Replacements at the interface between a nanobody and a FixH family protein from Gloeobacterales

A lysine on an exposed strand of the target gave this site its character: in the starting model, a cluster of acidic side chains from the nanobody gathered around its positive charge. The target was a FixH family protein from Gloeobacterales, and the sequence used may be only one domain of it. Structures and outcomes alike were computed; they describe how good each interface was predicted to be, and no experiment stands behind them.

Target sequence: MKVNAWIPLVLIALNTGTAYAHGKPEHGGQAVEVQNYQFELVVEPEAKATHLDFYIVDPKDKTVTNASAKLQIATPNGQKIVLPLKYEDGHYTTTLTNIAKGEYKVVALATIGDKKLNSRFSFSR
Starting nanobody sequence: QVQLQESGGGLVQAGGSLRLSCKASGIITSFLLMTWYRQAPGKERELVALIEIDGDTYTVDSVKGRFTISRDNVQNTVYLEMNNLKPEDTAVYYCNALDLDTLDDYWGQGTQVTVSS

Predicted structure:
């Protein structure tokens, strides 16, 4: 019997290396901290799509403008989708056309110079 | 539950090669983000290489060109091919698997790699 319908995704961690921590959202989304980088995902559902904005701030509180970033998304209807993100005016953006109702699981992967970091989010539609 | 079993570690001379394996078993319902980490004594655990759900790979600069990550989806096994090994590669190597459906991750117990000069 499957009993895990949903799991809180916010982790508060002490600074012990690869720890995940709850971040402070600056744009009304979900924010997490990974290795002193701040990541935020903003989800804007529309009738036929979901607009996704991804924000990256480095440990010196500066917007990261040169990341190579993508989202790996598990949809409620069983699809696994990889979406590249495009930098646009202070953030990274893409559009998800799967509109199935339910919970979406997201792993955001960012390559920033010599670092590869992942951050994890979920949202419902 | 996913269980990870690393193997292939050992003692090797500088310039030598090893192939690490990480076999995933248990209930595997989705494609996983698989990552190799290493930890030397007295140091923080660090990312070495990863392979994404779509098959794209990444390796850190310190091992770029020497280490290659790959995956066999039939055997549910991830490999780390380590060539031209150096004493600074000495560490316990850990496999991590992230299940995209649950956002849970799993860790192996680690395998020791020792590179002598």
């Amino acid at each position: 019997m499957k009993v895990n319908a949903w799991i809180p995704l916010v982790l508060i961690a002490l600074n012990t290396g690869t720890a995940y921590a709850h971040g402070k959202p600056e744009h009304g989304g979900q924010a997490v901290e990974v290795q002193n980088y701040q990541f935020e995902l903003v989800v804007e559902p529309e009738a036929k799509a979901t607009h996704l904005d991804f924000y990256i701030v480095d440990p010196k509180d500066k917007t990261v403008t040169n990341a190579s970033a993508k989202l790996q998304i598990a949809t409620p209807n069983g699809q696994k989708i990889v979406l590249p993100l495009k930098y646009e005016d202070g953030h990274y953006t893409t559009t998800l056309t799967n509109i199935a109702k339910g919970e979406y699981k997201v792993v955001a992967l960012a390559t920033i110079g010599d670092k590869k970091l992942n951050s994890r989010f979920s949202f419902s539609r | 539950q996913v269980q990870l079993q690393e193997s292939g570690g050992g003692l090797v001379q500088a310039g030598g090669s090893l192939r690490l394996s990480c076999k995933a078993s248990g209930i595997i319902t989705s494609f996983l983000l698989m990552t190799w980490y290493r930890q030397a004594p007295g140091k923080e655990r660090e990312l070495v290489a990863l392979i994404e759900i779509d098959g794209d790979t990444y390796t850190v600069d310190s091992v770029k060109g020497r280490f290659t990550i790959s995956r066999d989806n039939v055997q549910n096994t991830v490999y780390l091919e380590m060539n031209n090994l150096k004493p600074e590669d000495t560490a316990v190597y850990y496999c991590n698997a992230l299940d995209l459906d649950t956002l849970d991750d799993y860790w192996g117990q680690g395998t020791q790699v020792t590179v002598s000069s």

Residues are numbered sequentially along each chain as shown, not by an antibody numbering scheme. The lysine is K70 of the target. In the starting model, E52, D54 and D56 in the binder's CDR2 all formed salt bridges with it, and E52 also reached target K116. L50 and Y58 lay against K116, and the side chain of Y58 hydrogen-bonded to the backbone of D114. I53 touched Q72. In CDR3, L98 and L100 covered V107 and its neighbours, D101 paired with K80, L103 rested on K105 while its backbone hydrogen-bonded to R120, and D105 formed a salt bridge with R120. The binder's framework residue D61 sat close to target D114, which has the same charge. Candidates were built one after another, each from the best design so far, called the baseline.

The first candidate carried E to N at position 52, in CDR2. It underperformed the baseline in silico by a wide margin, and the baseline was kept. E52 had lain against K70 and L109 and formed salt bridges with K70 and K116. With N52 the model offered no reliable placement. Asparagine is neutral, so the loss of negative charge between two lysines probably mattered.

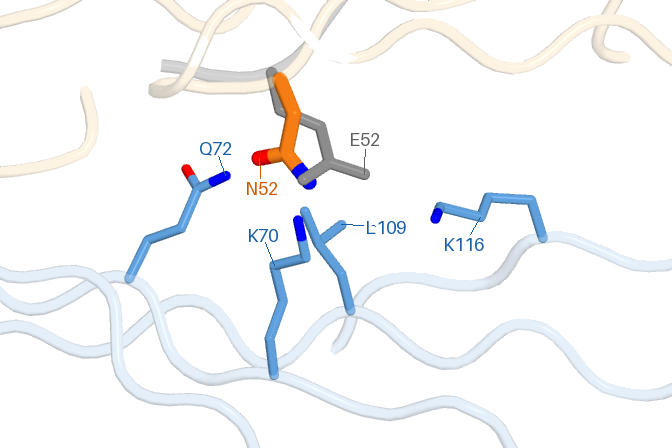
Close-up of E to N at position 52, laid onto the earlier design's pose, with the old side chain in gray, the new one in orange and target residues K70, Q72, L109 and K116 in blue. Each close-up shows one of several predicted models, with close polar atoms joined by dashes; the text follows the consensus of the predictions, so the two can differ.

The next candidate combined L to P at position 33, in CDR1, with D to S at position 105, in CDR3. The pair was predicted to weaken binding severely, so the baseline stood. L33 had made only slight contact with V107 and L109, whereas D105 had held a salt bridge with R120. Neither new residue could be placed with confidence. Serine has no charge to offer R120, a plausible contributor, but the two effects cannot be separated.

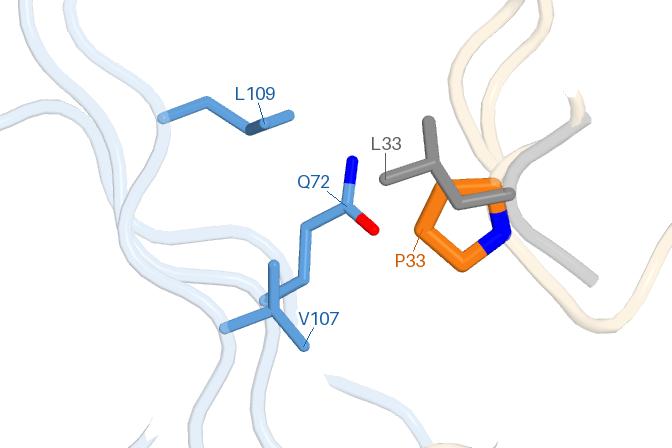
Close-up of L to P at position 33, laid onto the earlier design's pose, with target residues Q72, V107 and L109.

Another pair followed: L to M at position 33 and L to V at position 103, in CDR3. The modelled interaction became far weaker, and the baseline was unchanged. L33 had been a marginal contact with V107 and L109; L103 had covered K105, with its backbone hydrogen-bonded to R120. No dependable pose emerged. Both replacements stayed hydrophobic, and the contacts do not show which one was responsible.

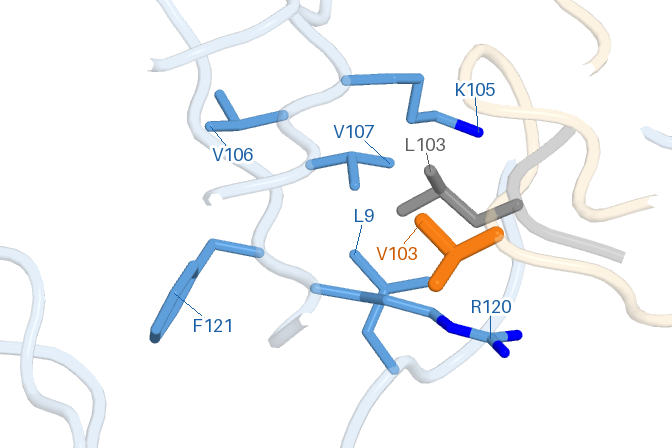
Close-up of L to V at position 103, laid onto the earlier design's pose, with target residues L9, K105, V106, V107, R120 and F121.

At position 50, in CDR2, the replacement was L to Y. This candidate fell far below the baseline in silico and was not carried forward. Both L50 and Y50 lay against K116, yet the binder as a whole shifted on the target. The larger tyrosine ring may have been hard to fit, although the preserved local contact does not itself explain so large a drop.

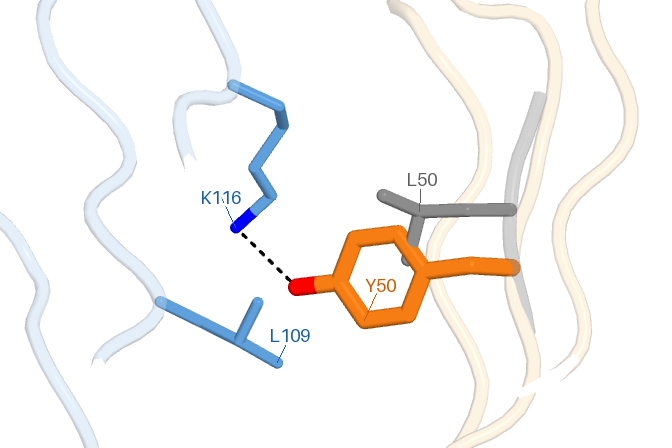
Close-up of L to Y at position 50, with target residues L109 and K116.

The following candidate had L to T at position 100, in CDR3. Its predicted binding was about level with the baseline, which was retained. L100 had covered Q72, I73, A74 and V107; the smaller T100 kept only Q72 and V107. D101 also lost its salt bridge with K80. Elsewhere, F31 gained A74, L47 gained K116 and L103 gained R120, and these gains may have offset the losses.

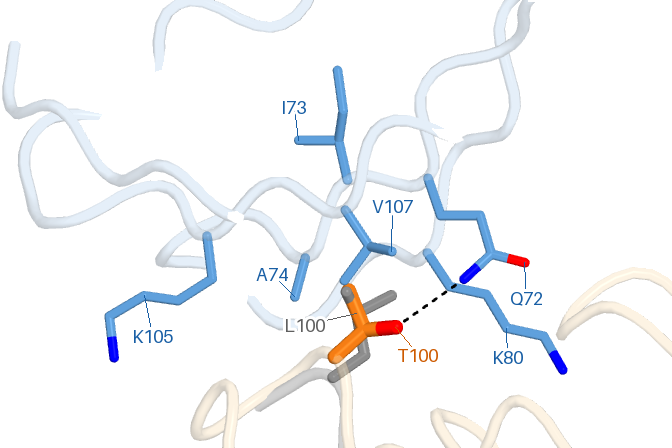
Close-up of L to T at position 100, with target residues Q72, I73, A74, K80, K105 and V107.

Position 103 came up again, now with L to F. The candidate was predicted to bind far more weakly, leaving the baseline in place. F103 actually touched more of the target than L103 had, spreading over K105, V106, V107, R120 and F121 and keeping the backbone hydrogen bond to R120. L47 gained K116, and L100 exchanged Q72 for K80, while Y58 lost its hydrogen bond to the D114 backbone. The bulkier ring may have disturbed its surroundings, but the contacts do not fully account for the result.

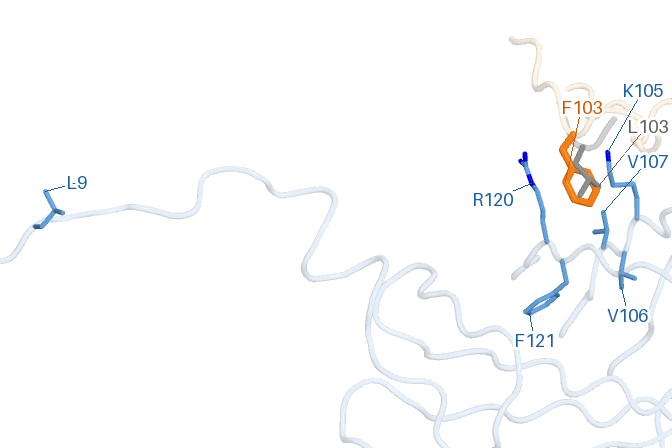
Close-up of L to F at position 103, with target residues L9, K105, V106, V107, R120 and F121.

Two tyrosines were then introduced together: D to Y at position 56, in CDR2, and L to Y at position 98, in CDR3. In silico the candidate underperformed drastically, and the baseline stayed. D56 had formed a salt bridge with K70, and L98 had covered V107 and R120. The model could not settle on a placement for either tyrosine. Tyrosine would not replace the negative charge facing K70, but its bulk at position 98 could equally have contributed.

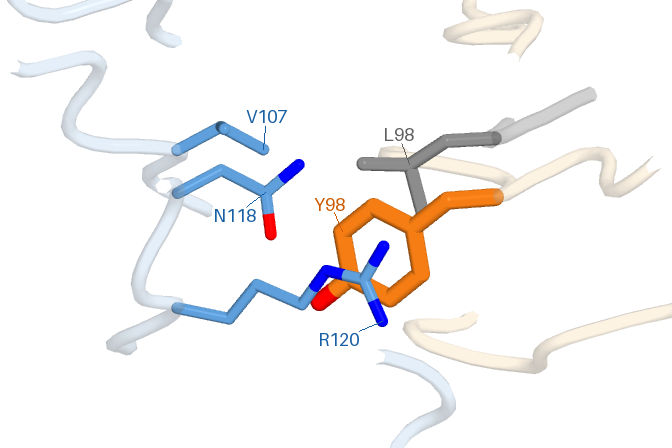
Close-up of L to Y at position 98, with target residues V107, N118 and R120.

L to W at position 98 was tested alone. The modelled interaction again became much weaker, and the baseline did not change. L98 had rested on V107 and R120, but W98 had no trustworthy position. Since nothing else differed, the penalty belonged to this replacement, and the size of the tryptophan ring is the likeliest reason.

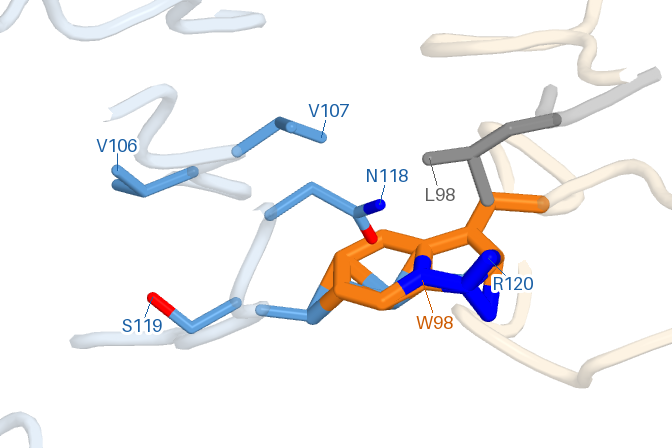
Close-up of L to W at position 98, with target residues V106, V107, N118, S119 and R120.

Next came L to F at position 98 with D to G at position 101, also in CDR3. This candidate was predicted to be far worse than the baseline, which remained. L98 had covered V107 and R120, and D101 had paired with K80. Neither new residue was placed reliably. Glycine has no side chain to answer the lysine, and phenylalanine is bulkier than leucine; either could have done the harm.

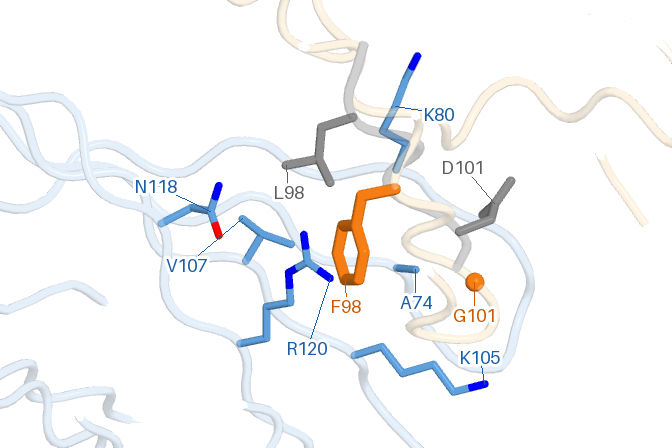
Close-up of L to F at position 98 and D to G at position 101, with target residues A74, K80, K105, V107, N118 and R120.

The next pair was L to I at position 98 and D to E at position 105. It outperformed the baseline in silico and became the new baseline. I98 kept R120 but gave up V107. E105 preserved the salt bridge with R120 and also lay along that residue, while L103 gained contact with it. Y58 lost its hydrogen bond to the D114 backbone. Glutamate's extra length at unchanged charge may have helped, but the gain cannot be divided between the two replacements.

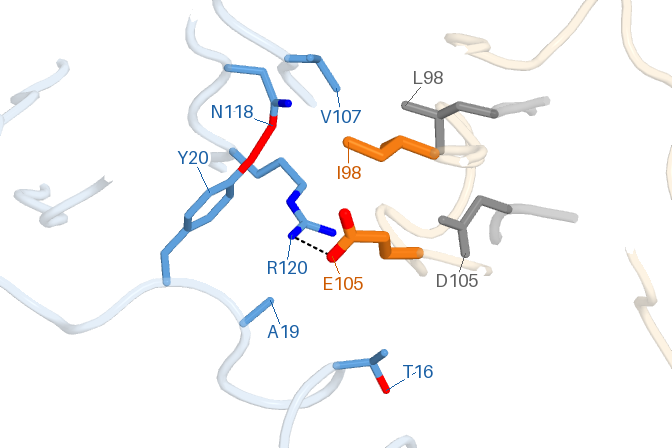
Close-up of L to I at position 98 and D to E at position 105, with target residues T16, A19, Y20, V107, N118 and R120.

On this baseline, I to F at position 53 was combined with Y to R at position 58, both in CDR2. The candidate was predicted to lose a great deal of binding, and it was set aside. I53 had touched Q72 and V82, with a backbone hydrogen bond to Q72; F53 kept only side-chain contact with Q72. Y58 had covered K116, whereas R58 came close to K70. The pose moved, and L33 and L50 lost L109 and K116. Repulsion between arginine and lysine is a reasonable suspect, though the share due to F53 is unknown.

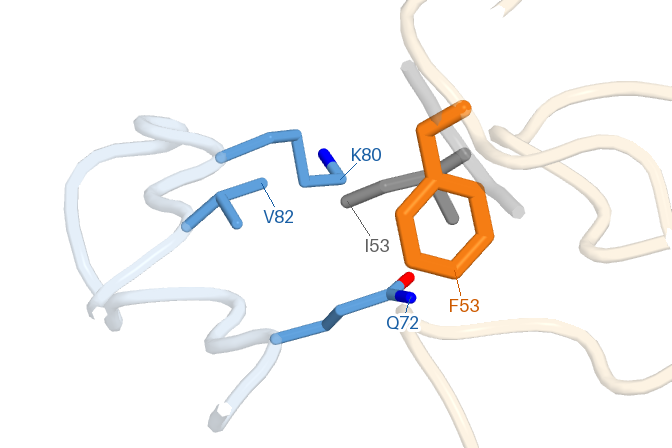
Close-up of I to F at position 53, with target residues Q72, K80 and V82.

Position 52 was revisited with E to R. The modelled interaction collapsed relative to the baseline, which was kept. E52 had touched K70, Q72 and L109 and formed a salt bridge with K70. R52 had no credible placement. Reversing the charge beside a lysine would be expected to turn attraction into repulsion.

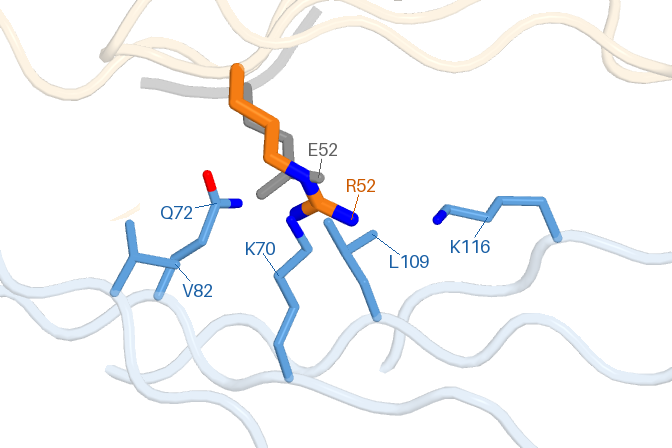
Close-up of E to R at position 52, laid onto the earlier design's pose, with target residues K70, Q72, V82, L109 and K116.

A further candidate carried D to Y at position 54, in CDR2. It was predicted to strengthen binding and was taken forward as the baseline. In the preceding model, D54 had touched only V82. Y54 kept that contact, added K80, and used its side chain to hydrogen-bond to the K80 backbone. Tyrosine offers both a broad aromatic surface and a polar group, which probably suited this spot better than a small acid.

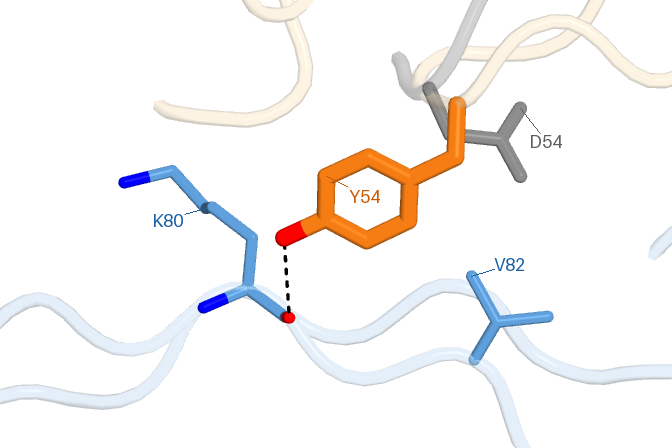
Close-up of D to Y at position 54, with target residues K80 and V82.

L to P at position 103 was tried next. This candidate fell far short of the baseline in silico, so nothing changed. L103 had covered K105 and R120 and supplied a backbone hydrogen bond to R120; P103 could not be placed with confidence. Proline restricts the backbone, which may have been costly where the backbone itself made a contact.

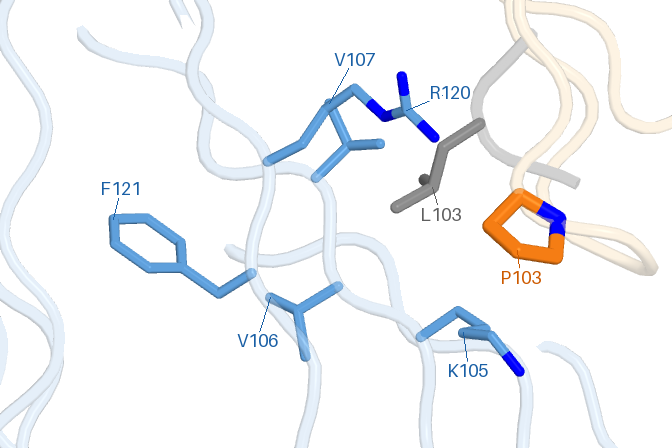
Close-up of L to P at position 103, with target residues K105, V106, V107, R120 and F121.

L to A at position 50 was then paired with Y to F at position 54. The pair was predicted to weaken binding heavily, and the baseline held. L50 had rested on K116; Y54 had covered K80 and V82 and hydrogen-bonded to the K80 backbone. No firm pose was found. Phenylalanine lacks the hydroxyl needed for that bond, and alanine is much smaller than leucine, but their contributions remain tangled.

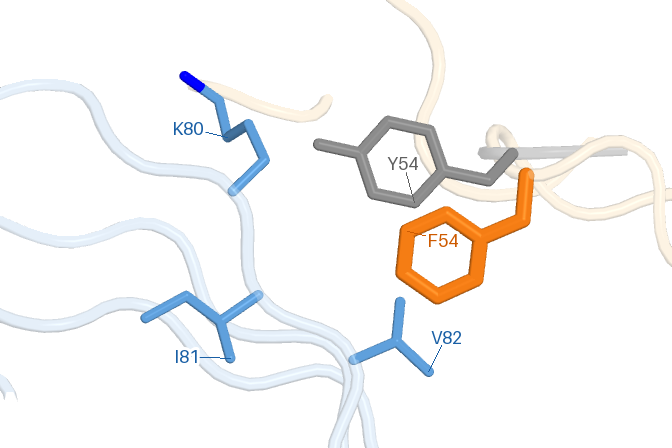
Close-up of Y to F at position 54, laid onto the earlier design's pose, with target residues K80, I81 and V82.

The replacement at position 100 was now L to P. The candidate underperformed the baseline, plainly though not drastically, and was dropped. L100 had covered Q72, I73, A74 and V107; P100 instead made a backbone hydrogen bond to K80. The pose shifted: L32 gained Q72 and V107 and L33 gained N118, while F31, L47 and E52 lost contact with K80, K116 and K70, respectively. Losing leucine's hydrophobic cover probably outweighed the new contacts.

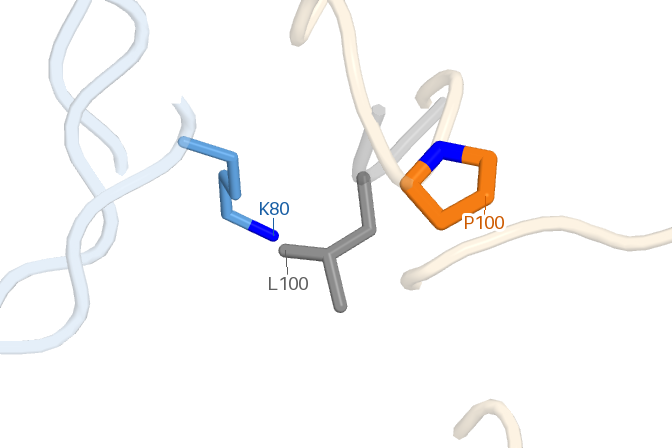
Close-up of L to P at position 100, with the old binder laid onto the new pose and target residue K80 drawn.

E to T at position 52 came next. Predicted binding dropped sharply, and the baseline survived. E52 had lain against K70 and L109 and paired with K70, while T52 gave no reliable pose. Threonine is neutral and shorter, so it could not have replaced the salt bridge.

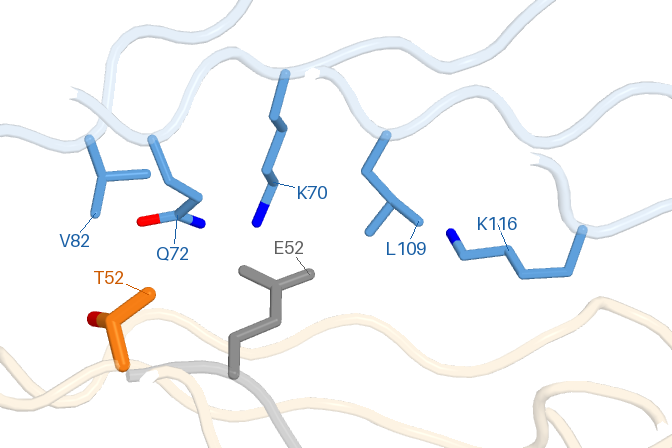
Close-up of E to T at position 52, with target residues K70, Q72, V82, L109 and K116.

The last candidate had Y to E at position 54. It was predicted to bind more weakly than the baseline, by a plain margin, and was not kept. E54 still touched V82 but lost both the contact with K80 and the hydrogen bond to its backbone; L100 gained K80 in partial exchange. The missing aromatic surface is a likely reason, and no salt bridge with K80 appeared to compensate.

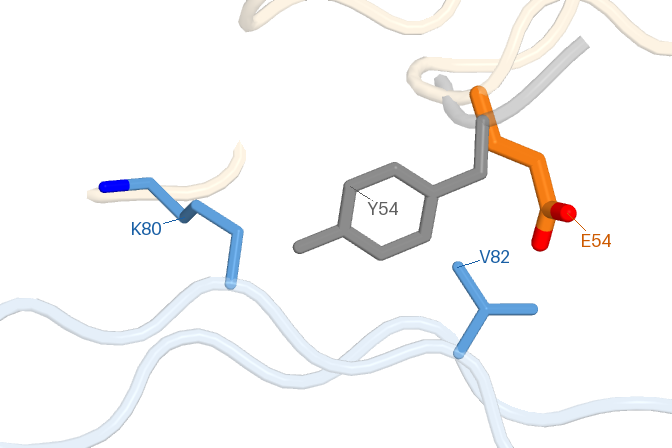
Close-up of Y to E at position 54, with target residues K80 and V82.

The best design overall therefore carried D to Y at position 54, L to I at position 98 and D to E at position 105. It was predicted to outperform the starting nanobody by a large margin, with a confident modelled interface.

Final nanobody sequence: QVQLQESGGGLVQAGGSLRLSCKASGIITSFLLMTWYRQAPGKERELVALIEIYGDTYTVDSVKGRFTISRDNVQNTVYLEMNNLKPEDTAVYYCNAIDLDTLDEYWGQGTQVTVSS

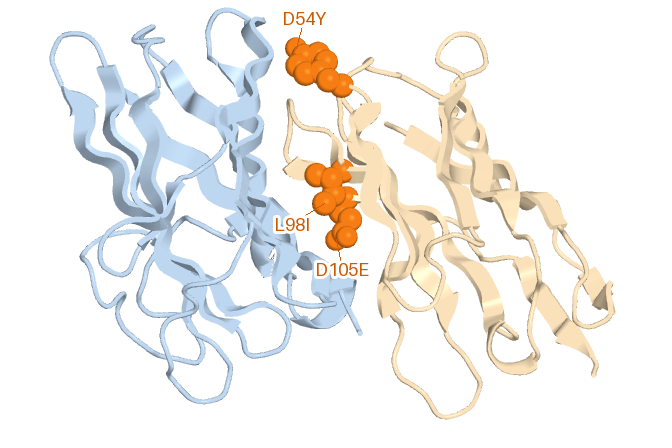
The whole final complex, with the target in pale blue, the binder in pale orange and the side chains that differ from the start as orange spheres.

Taken together, the predictions favored a binder that answers the target's lysines and arginine with well-placed acids and fills the ground between them with fitted, mostly hydrophobic side chains. The clearest requirement was at position 52, where glutamate faced K70: neutral asparagine and threonine and positive arginine were each predicted to be severely damaging on their own. Position 54 favored tyrosine, which reached K80 and V82, over either aspartate or glutamate. Phenylalanine was tested there only alongside a change at position 50, so the value of the hydroxyl remains an inference.

In CDR3, position 103 favored leucine against K105 and R120; phenylalanine and proline each did badly alone, and valine did badly in a pair. Position 98 favored a compact aliphatic residue near R120. Tryptophan was clearly penalized, while tyrosine and phenylalanine failed only in combinations. Isoleucine at 98 and glutamate at 105 improved the prediction together, so neither can claim the gain, but an acid at 105 consistently accompanied the salt bridge with R120. Position 100 was more tolerant: threonine roughly matched leucine, whereas proline was worse.

At position 50, leucine against K116 was favored over tyrosine; alanine was never isolated. The final model also kept D56 opposite K70, D101 opposite K80, I53 on Q72 and V82, and Y58 on T111 and K116. These are sensible residues to preserve, but their replacements were tested only in pairs, and the salt bridge of D101 was lost once without a clear overall penalty. What the predictions advised against was removing or reversing the charge at position 52, placing tryptophan at position 98, and assuming that more contact means a better interface, as phenylalanine at position 103 showed.